# Fitting a minibinder to a YhcH/YjgK/YiaL family protein

We start with a 69-residue minibinder that lays two helices, a strand and its neighboring loops against a YhcH/YjgK/YiaL family protein from Enterobacterales.

The target: MIVDSLASIKHHPGLDAEFLTALEQVMALDLFDLAPGDYSLGAGKILVKMMDRQLTAPAVKPFEMHQRDIDIHIPLNGPETLGYVCGDGRMENITPYDKARDICFAQAQQGEAWLVLPPGGLVIFFPGEWHKPACYLDSTHFLRKAVIKIAAPDRY

The starting binder: SIIELYKELFEVVPKAKAIDVFEKDGKIVANLPEPDEEVEKTFNENEDKIKEILEKYKKDIKEAEEASR

Modelled complex:
Amino acid sequence: MIVDSLASIKHHPGLDAEFLTALEQVMALDLFDLAPGDYSLGAGKILVKMMDRQLTAPAVKPFEMHQRDIDIHIPLNGPETLGYVCGDGRMENITPYDKARDICFAQAQQGEAWLVLPPGGLVIFFPGEWHKPACYLDSTHFLRKAVIKIAAPDRY
Amino acid sequence: SIIELYKELFEVVPKAKAIDVFEKDGKIVANLPEPDEEVEKTFNENEDKIKEILEKYKKDIKEAEEASR
């Protein structure tokens, strides 16, 4: 997991050049003004999902995991609370891994960590990382956000 | 439990990538936040069964909302 902002992510020392090139293409879209919908970039390797979400209570929602795609979550018009499960965390699966959908759902038994992202903040979840997006901390609101899916390089 | 709620929801809509469960106007509702024509059709065709599942787990959902505060 990497936590940063749209303003600073290009200077983050932990990212490789291929990933930063993909981010530059995404950042060329003015995300704060982009209409809801799906946008394909990078010859189909980058999917930008512009969406509106009614935020839910953390304990009502399951954790999710991907094995192929890198996920980037960017709240645009308000804060987003997101869950993460540490690598040594314990999970109880709700569904098996769905290869066609690249998704699996579970509840955490141990190892939860939580963050609150401001508008323009971002979090990167790599393949295998359990995460729970689109939650509220204090009270629910209608959140405009971007979710960016990037095909992971073979070495992930 | 919330685990059992989502097991039943994903049995009804097995290809869903997200199912948001929340309170609206005093009622528990479920929503598909990501557009997919096939998944949306399945959800709409099974709306009554989904409502039954939400009612079955209404106490669990409300307890989980309280625990999140």

The binder's first helix rests on target P62, I94, T95 and F105, while its second reaches target A57 to V60. Between them, its strand and loops face basic target residues: K49, R53, K61 and R101.

Every structure and outcome here is a model's prediction, plausible but untested by experiment. We compare each variant with the reference, the best design up to that point.

## The strand near target R101

We begin with K17R, at a strand lysine that leans on target R101. The variant ranks far better and becomes the reference. The arginine hydrogen-bonds to the backbone of target R101, despite lying near the positive target K149. Its guanidinium group probably reaches a partner that lysine serves less well.

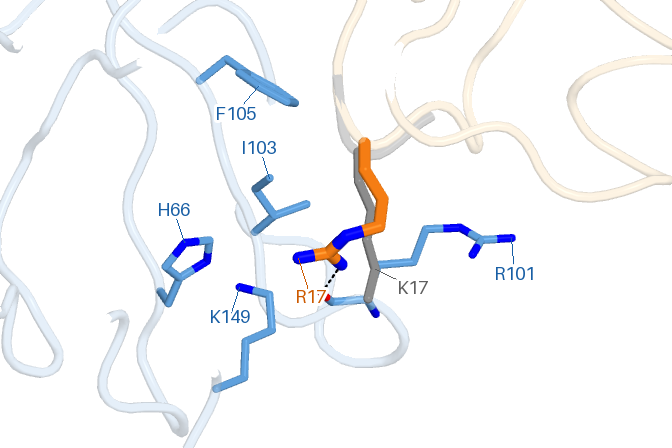
K17R beside target R101 and K149, with the old side chain gray, the new one orange and target residues blue. Each close-up shows one of several predicted models, with close polar atoms joined by dashes; the description keeps to bonds found in a majority of the models.

## The first helix and nearby positions

Now take F10Q with P33D. The phenylalanine lies against target T95 and F105, and the loop proline against target R53. Predicted affinity is far lower, so we keep neither. Binder D33 gains a salt bridge to target R53, but Q10 loses target F105. Giving up aromatic packing may be the cost, though the mutations are not tested separately.

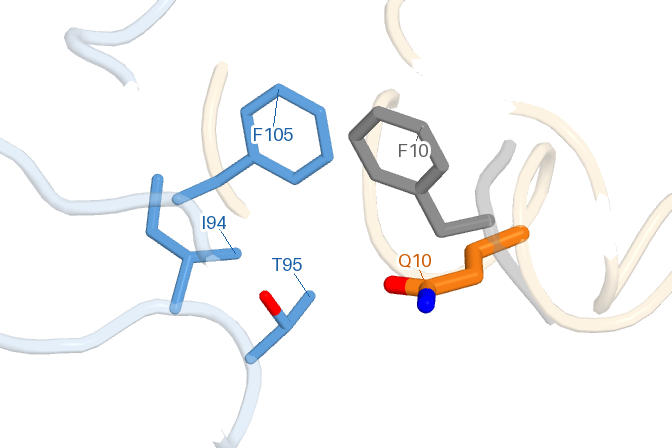
F10Q with target I94, T95 and F105.

Next comes Y6M with K15Q. The tyrosine covers target K61, P62 and I94; the lysine touches target R101 and bonds to it through its own backbone. This pair ranks far worse. Binder Q15 keeps that bond and removes a like-charge pairing, but M6 no longer reaches target K61.

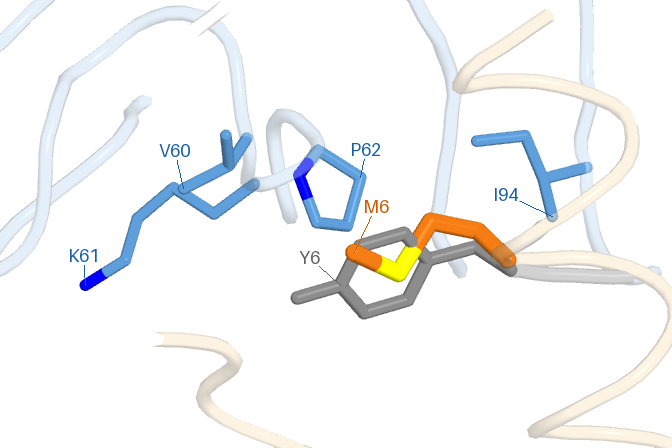
Y6M, from the variant with K15Q, beside target V60, K61, P62 and I94.

What about Y6M alone, replacing that same ring? It ranks worse, though by less, suggesting that K15Q adds a penalty the contacts don't explain. Methionine again misses target K61, and binder I3, A64 and S68 lose some packing. In these surroundings, it seems to fill the site less well.

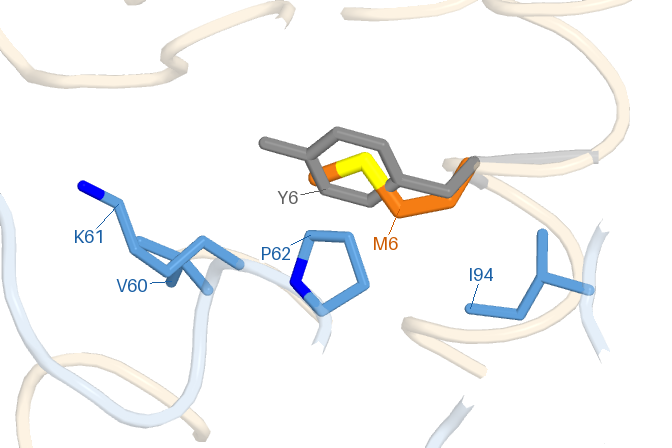
Y6M alone, with target V60, K61, P62 and I94.

Another variant combines Y6L, K7F and D20T. Besides the tyrosine, it replaces a lysine resting on target I94 and an aspartate salt-bridged to target R53 and K61. By the model, it is far less likely to bind. No reliable pose emerges, so we cannot assign blame, although the lost negative charge is a suspect.

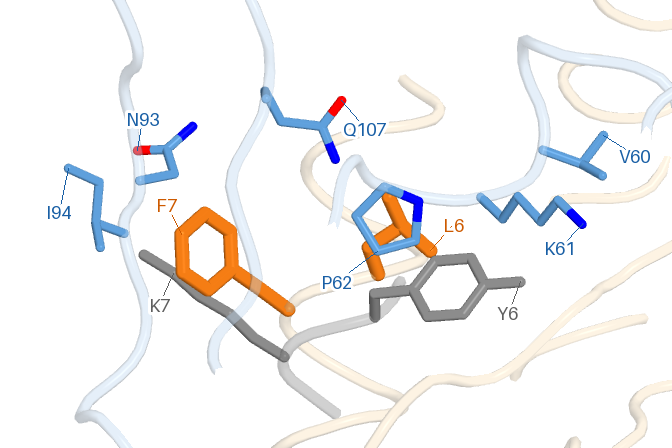
Y6L and K7F near target V60, K61, P62 and I94.

Now Y6M comes with F10W and K15G, changing the rings over target P62 and F105 and the lysine beside target R101. The combination ranks better, and all three mutations enter the reference. Binder W10 adds target P62 to its contacts, M6 reaches target V60 and K61, and G15 keeps the backbone bond without the repulsive charge. Since Y6M alone ranks worse, its neighbors evidently matter; perhaps the larger tryptophan complements the slimmer methionine.

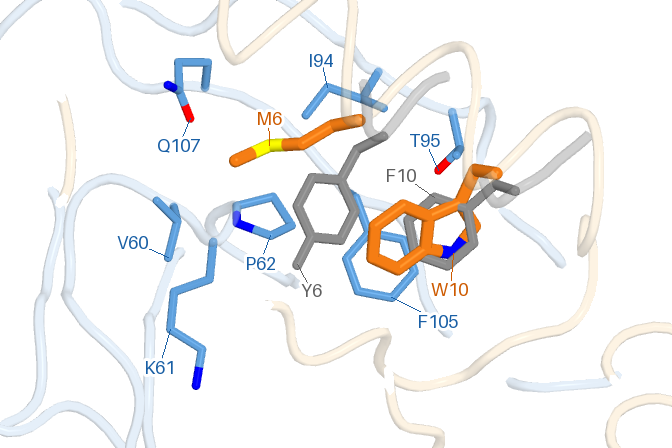
Y6M and F10W against target V60, P62, I94, T95 and F105.

## The helices around target V60

In the second helix we have K58E and E65L. The lysine makes no lasting contact with the target, and the glutamate only grazes target A57 and V60. Predicted affinity is higher, and we carry both forward. Binder L65 settles against target V60, a natural nonpolar match. Binder E58 stays out of contact, although its charge could also help near this basic surface.

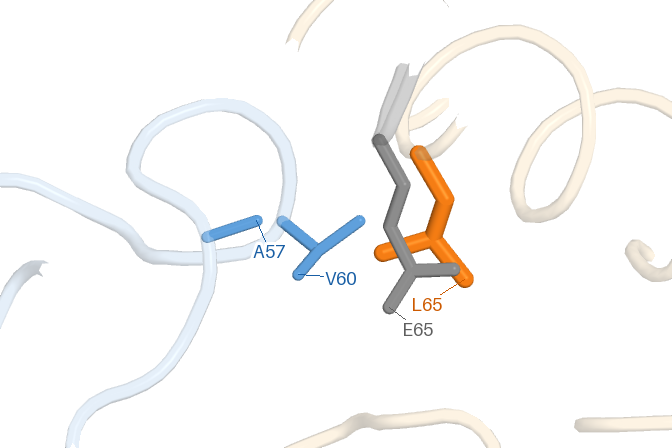
E65L beside target A57 and V60.

I2V and M6R change the first helix, where both old residues touch target V60 and the methionine also meets target P62 and I94. The result ranks far worse, and the model cannot place the binder with confidence. A charge in this nonpolar patch is a plausible cause, but the shorter valine may contribute.

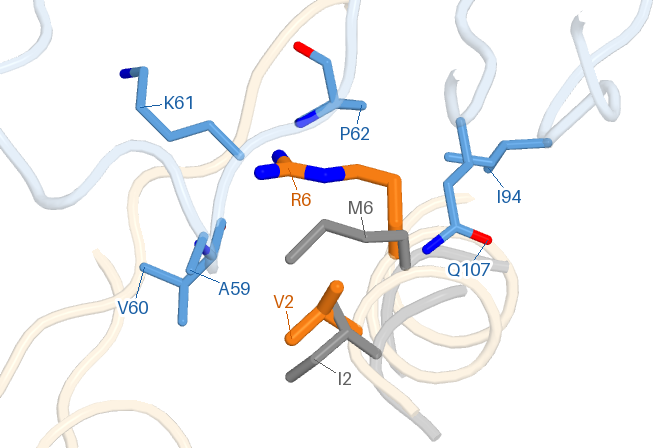
M6R and I2V, overlaid on the reference pose, near target V60, P62 and I94.

## Along the strand

D20Q replaces the aspartate that pairs with target R53 and K61 and touches target T56. Predicted affinity is far lower. Glutamine finds a hydrogen bond to the backbone of target Q54, but the salt bridges are gone. A neutral amide appears to be a poor substitute between these positive charges.

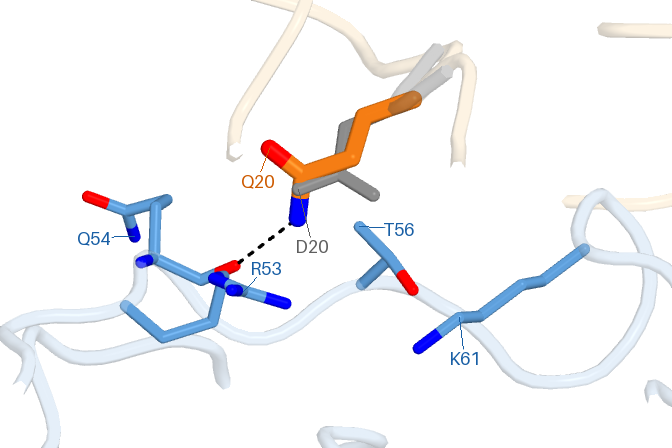
D20Q among target R53, Q54, T56 and K61.

Consider I3A, R17V and D48E together. The isoleucine contacts target E92, I94 and Q107, the arginine bonds to the backbone of target R101, and the aspartate has no stable partner on the target. This variant ranks worse. Binder A3 hardly reaches the surface, V17 trades the hydrogen bond for packing on target R101 and I103, and E48 remains unengaged. The changes at positions 3 and 17 could each account for the decline.

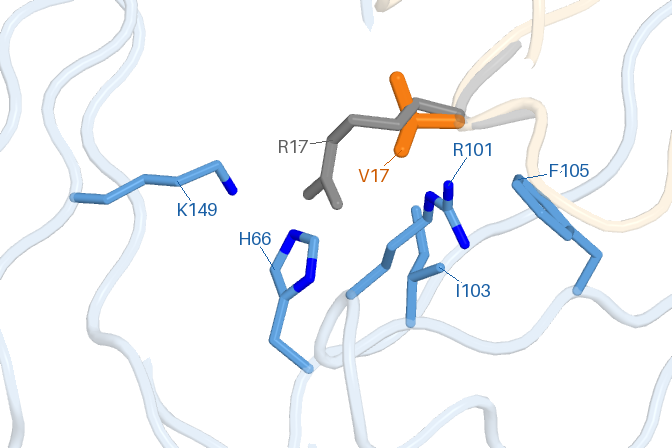
R17V with target R101, I103 and K149.

## The second helix and the loop before it

I61P replaces a binder isoleucine that just brushes target V60. The model finds binding far less likely and offers no dependable pose. Proline lacks the backbone hydrogen a helix needs, so the damage probably falls on the binder's own fold.

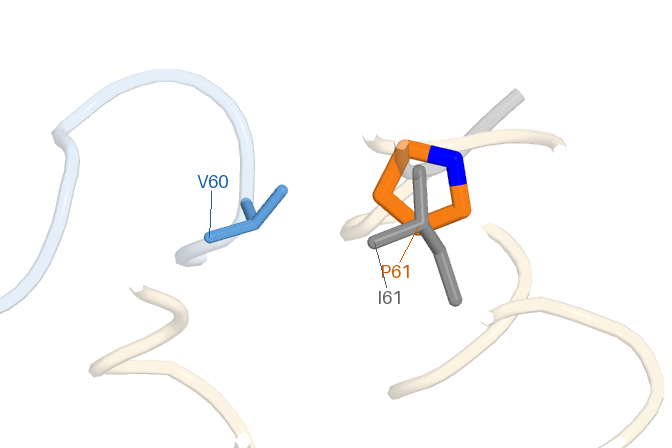
I61P, overlaid on the reference pose, near target V60.

A64W puts tryptophan where binder alanine lightly touches target A59 and V60. It ranks far worse. The binder adopts a different pose, in which the tryptophan has no consistent target contact. There may simply be no room for the ring in the original arrangement.

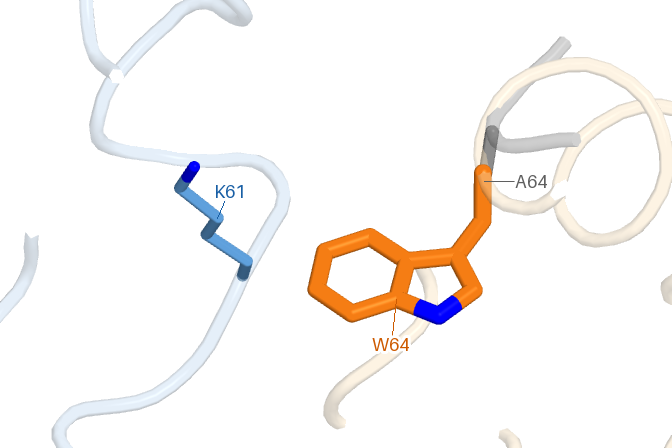
A64W near target K61, with the old binder overlaid on the new pose.

Then we have P33V and L65F, at the proline against target R53 and the leucine against target V60. Predicted affinity is lower. Both contacts survive, and binder F65 adds target A57, but binder E34 loses its salt bridge to target R53. Removing proline might loosen that loop, although we cannot exclude an effect of the phenylalanine.

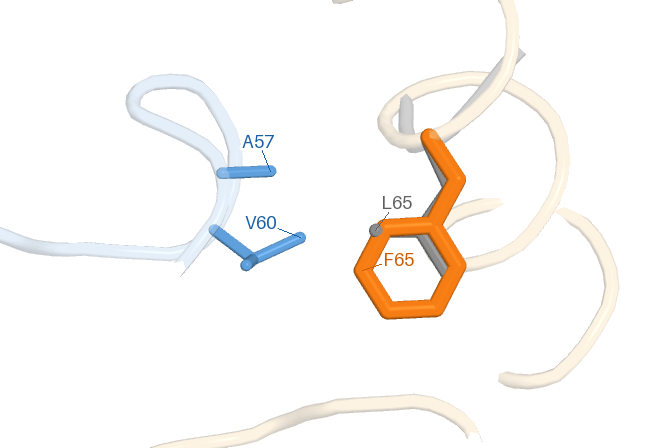
L65F beside target A57 and V60.

## The basic and nonpolar patches

D20L returns to the aspartate between target R53 and K61. This variant is far less likely to bind, by the model, and its placement is uncertain. Leucine cannot pair with either charge, which fits what we see with glutamine.

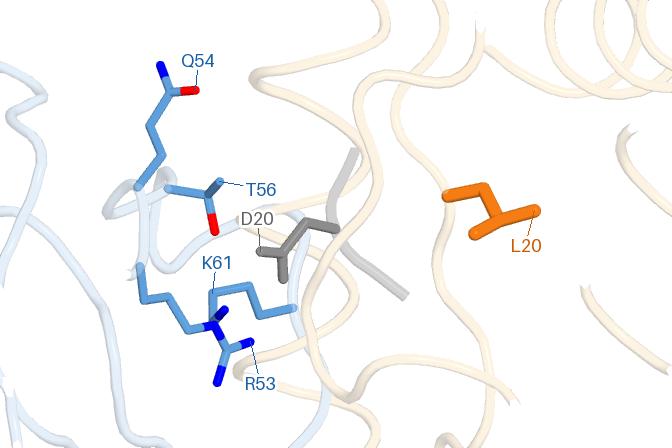
D20L, overlaid on the reference pose, near target R53, T56 and K61.

M6I swaps the methionine spanning target V60, P62 and I94 for isoleucine. It ranks far worse. The new side chain keeps target P62 and gains F105, but leaves V60 and I94. Binder K7, D20 and E34 also lose salt bridges, suggesting that the shorter, branched residue shifts how the whole binder sits.

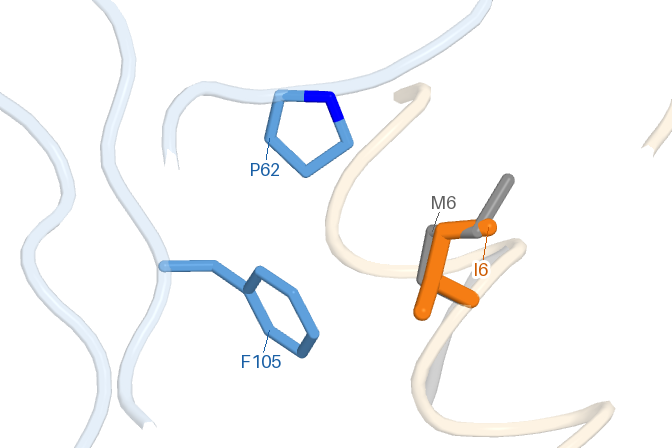
M6I with target P62 and F105, the old binder overlaid on the new pose.

D20E, F22D and E34Q change the aspartate bridging target R53 and K61, a phenylalanine on target T56, and a glutamate bridging target K49 and R53. The variant ranks worse, and the reference stands. Binder E20 preserves its salt bridges, and D22 hydrogen-bonds to target Y136 and the backbone of A57. Binder Q34, however, keeps only its packing on target M51. The lost charge pairing and aromatic contact may outweigh the new bonds.

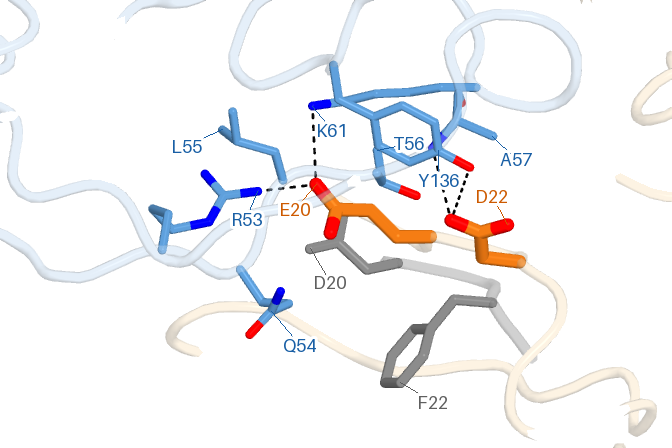
D20E and F22D near target R53, T56, A57, K61 and Y136.

## What this surface favors

The best design carries Y6M, F10W, K15G, K17R, K58E and E65L. It ranks far better than the start, and its interface is confidently predicted.

Its sequence: SIIELMKELWEVVPGARAIDVFEKDGKIVANLPEPDEEVEKTFNENEDKIKEILEKYEKDIKEALEASR

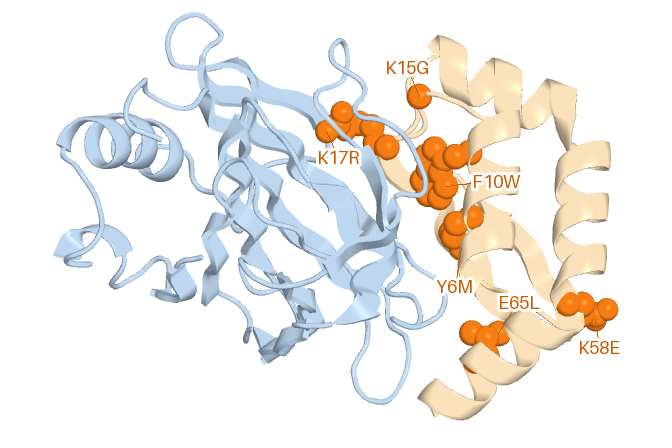
The final complex, with the target pale blue, the binder pale orange and side chains that differ from the start as orange spheres.

The predictions favor nonpolar coverage of target V60, P62, I94 and F105. Binder I3, M6, W10 and L65 supply it, with methionine favored only alongside W10 and G15. They also favor acidic partners for the target's basic residues, most clearly D20 between target R53 and K61, supported by binder E34 at target K49 and R53, and binder D36 and E38 at target R101. Target R101 offers backbone bonding too, and arginine at binder position 17 is the clearest single gain.

What the predictions discourage is a neutral residue at binder position 20, isoleucine and probably arginine at 6, proline at 61 and a bulky ring at 64. A new contact seldom seems to pay when it comes at the expense of the existing packing and salt bridges.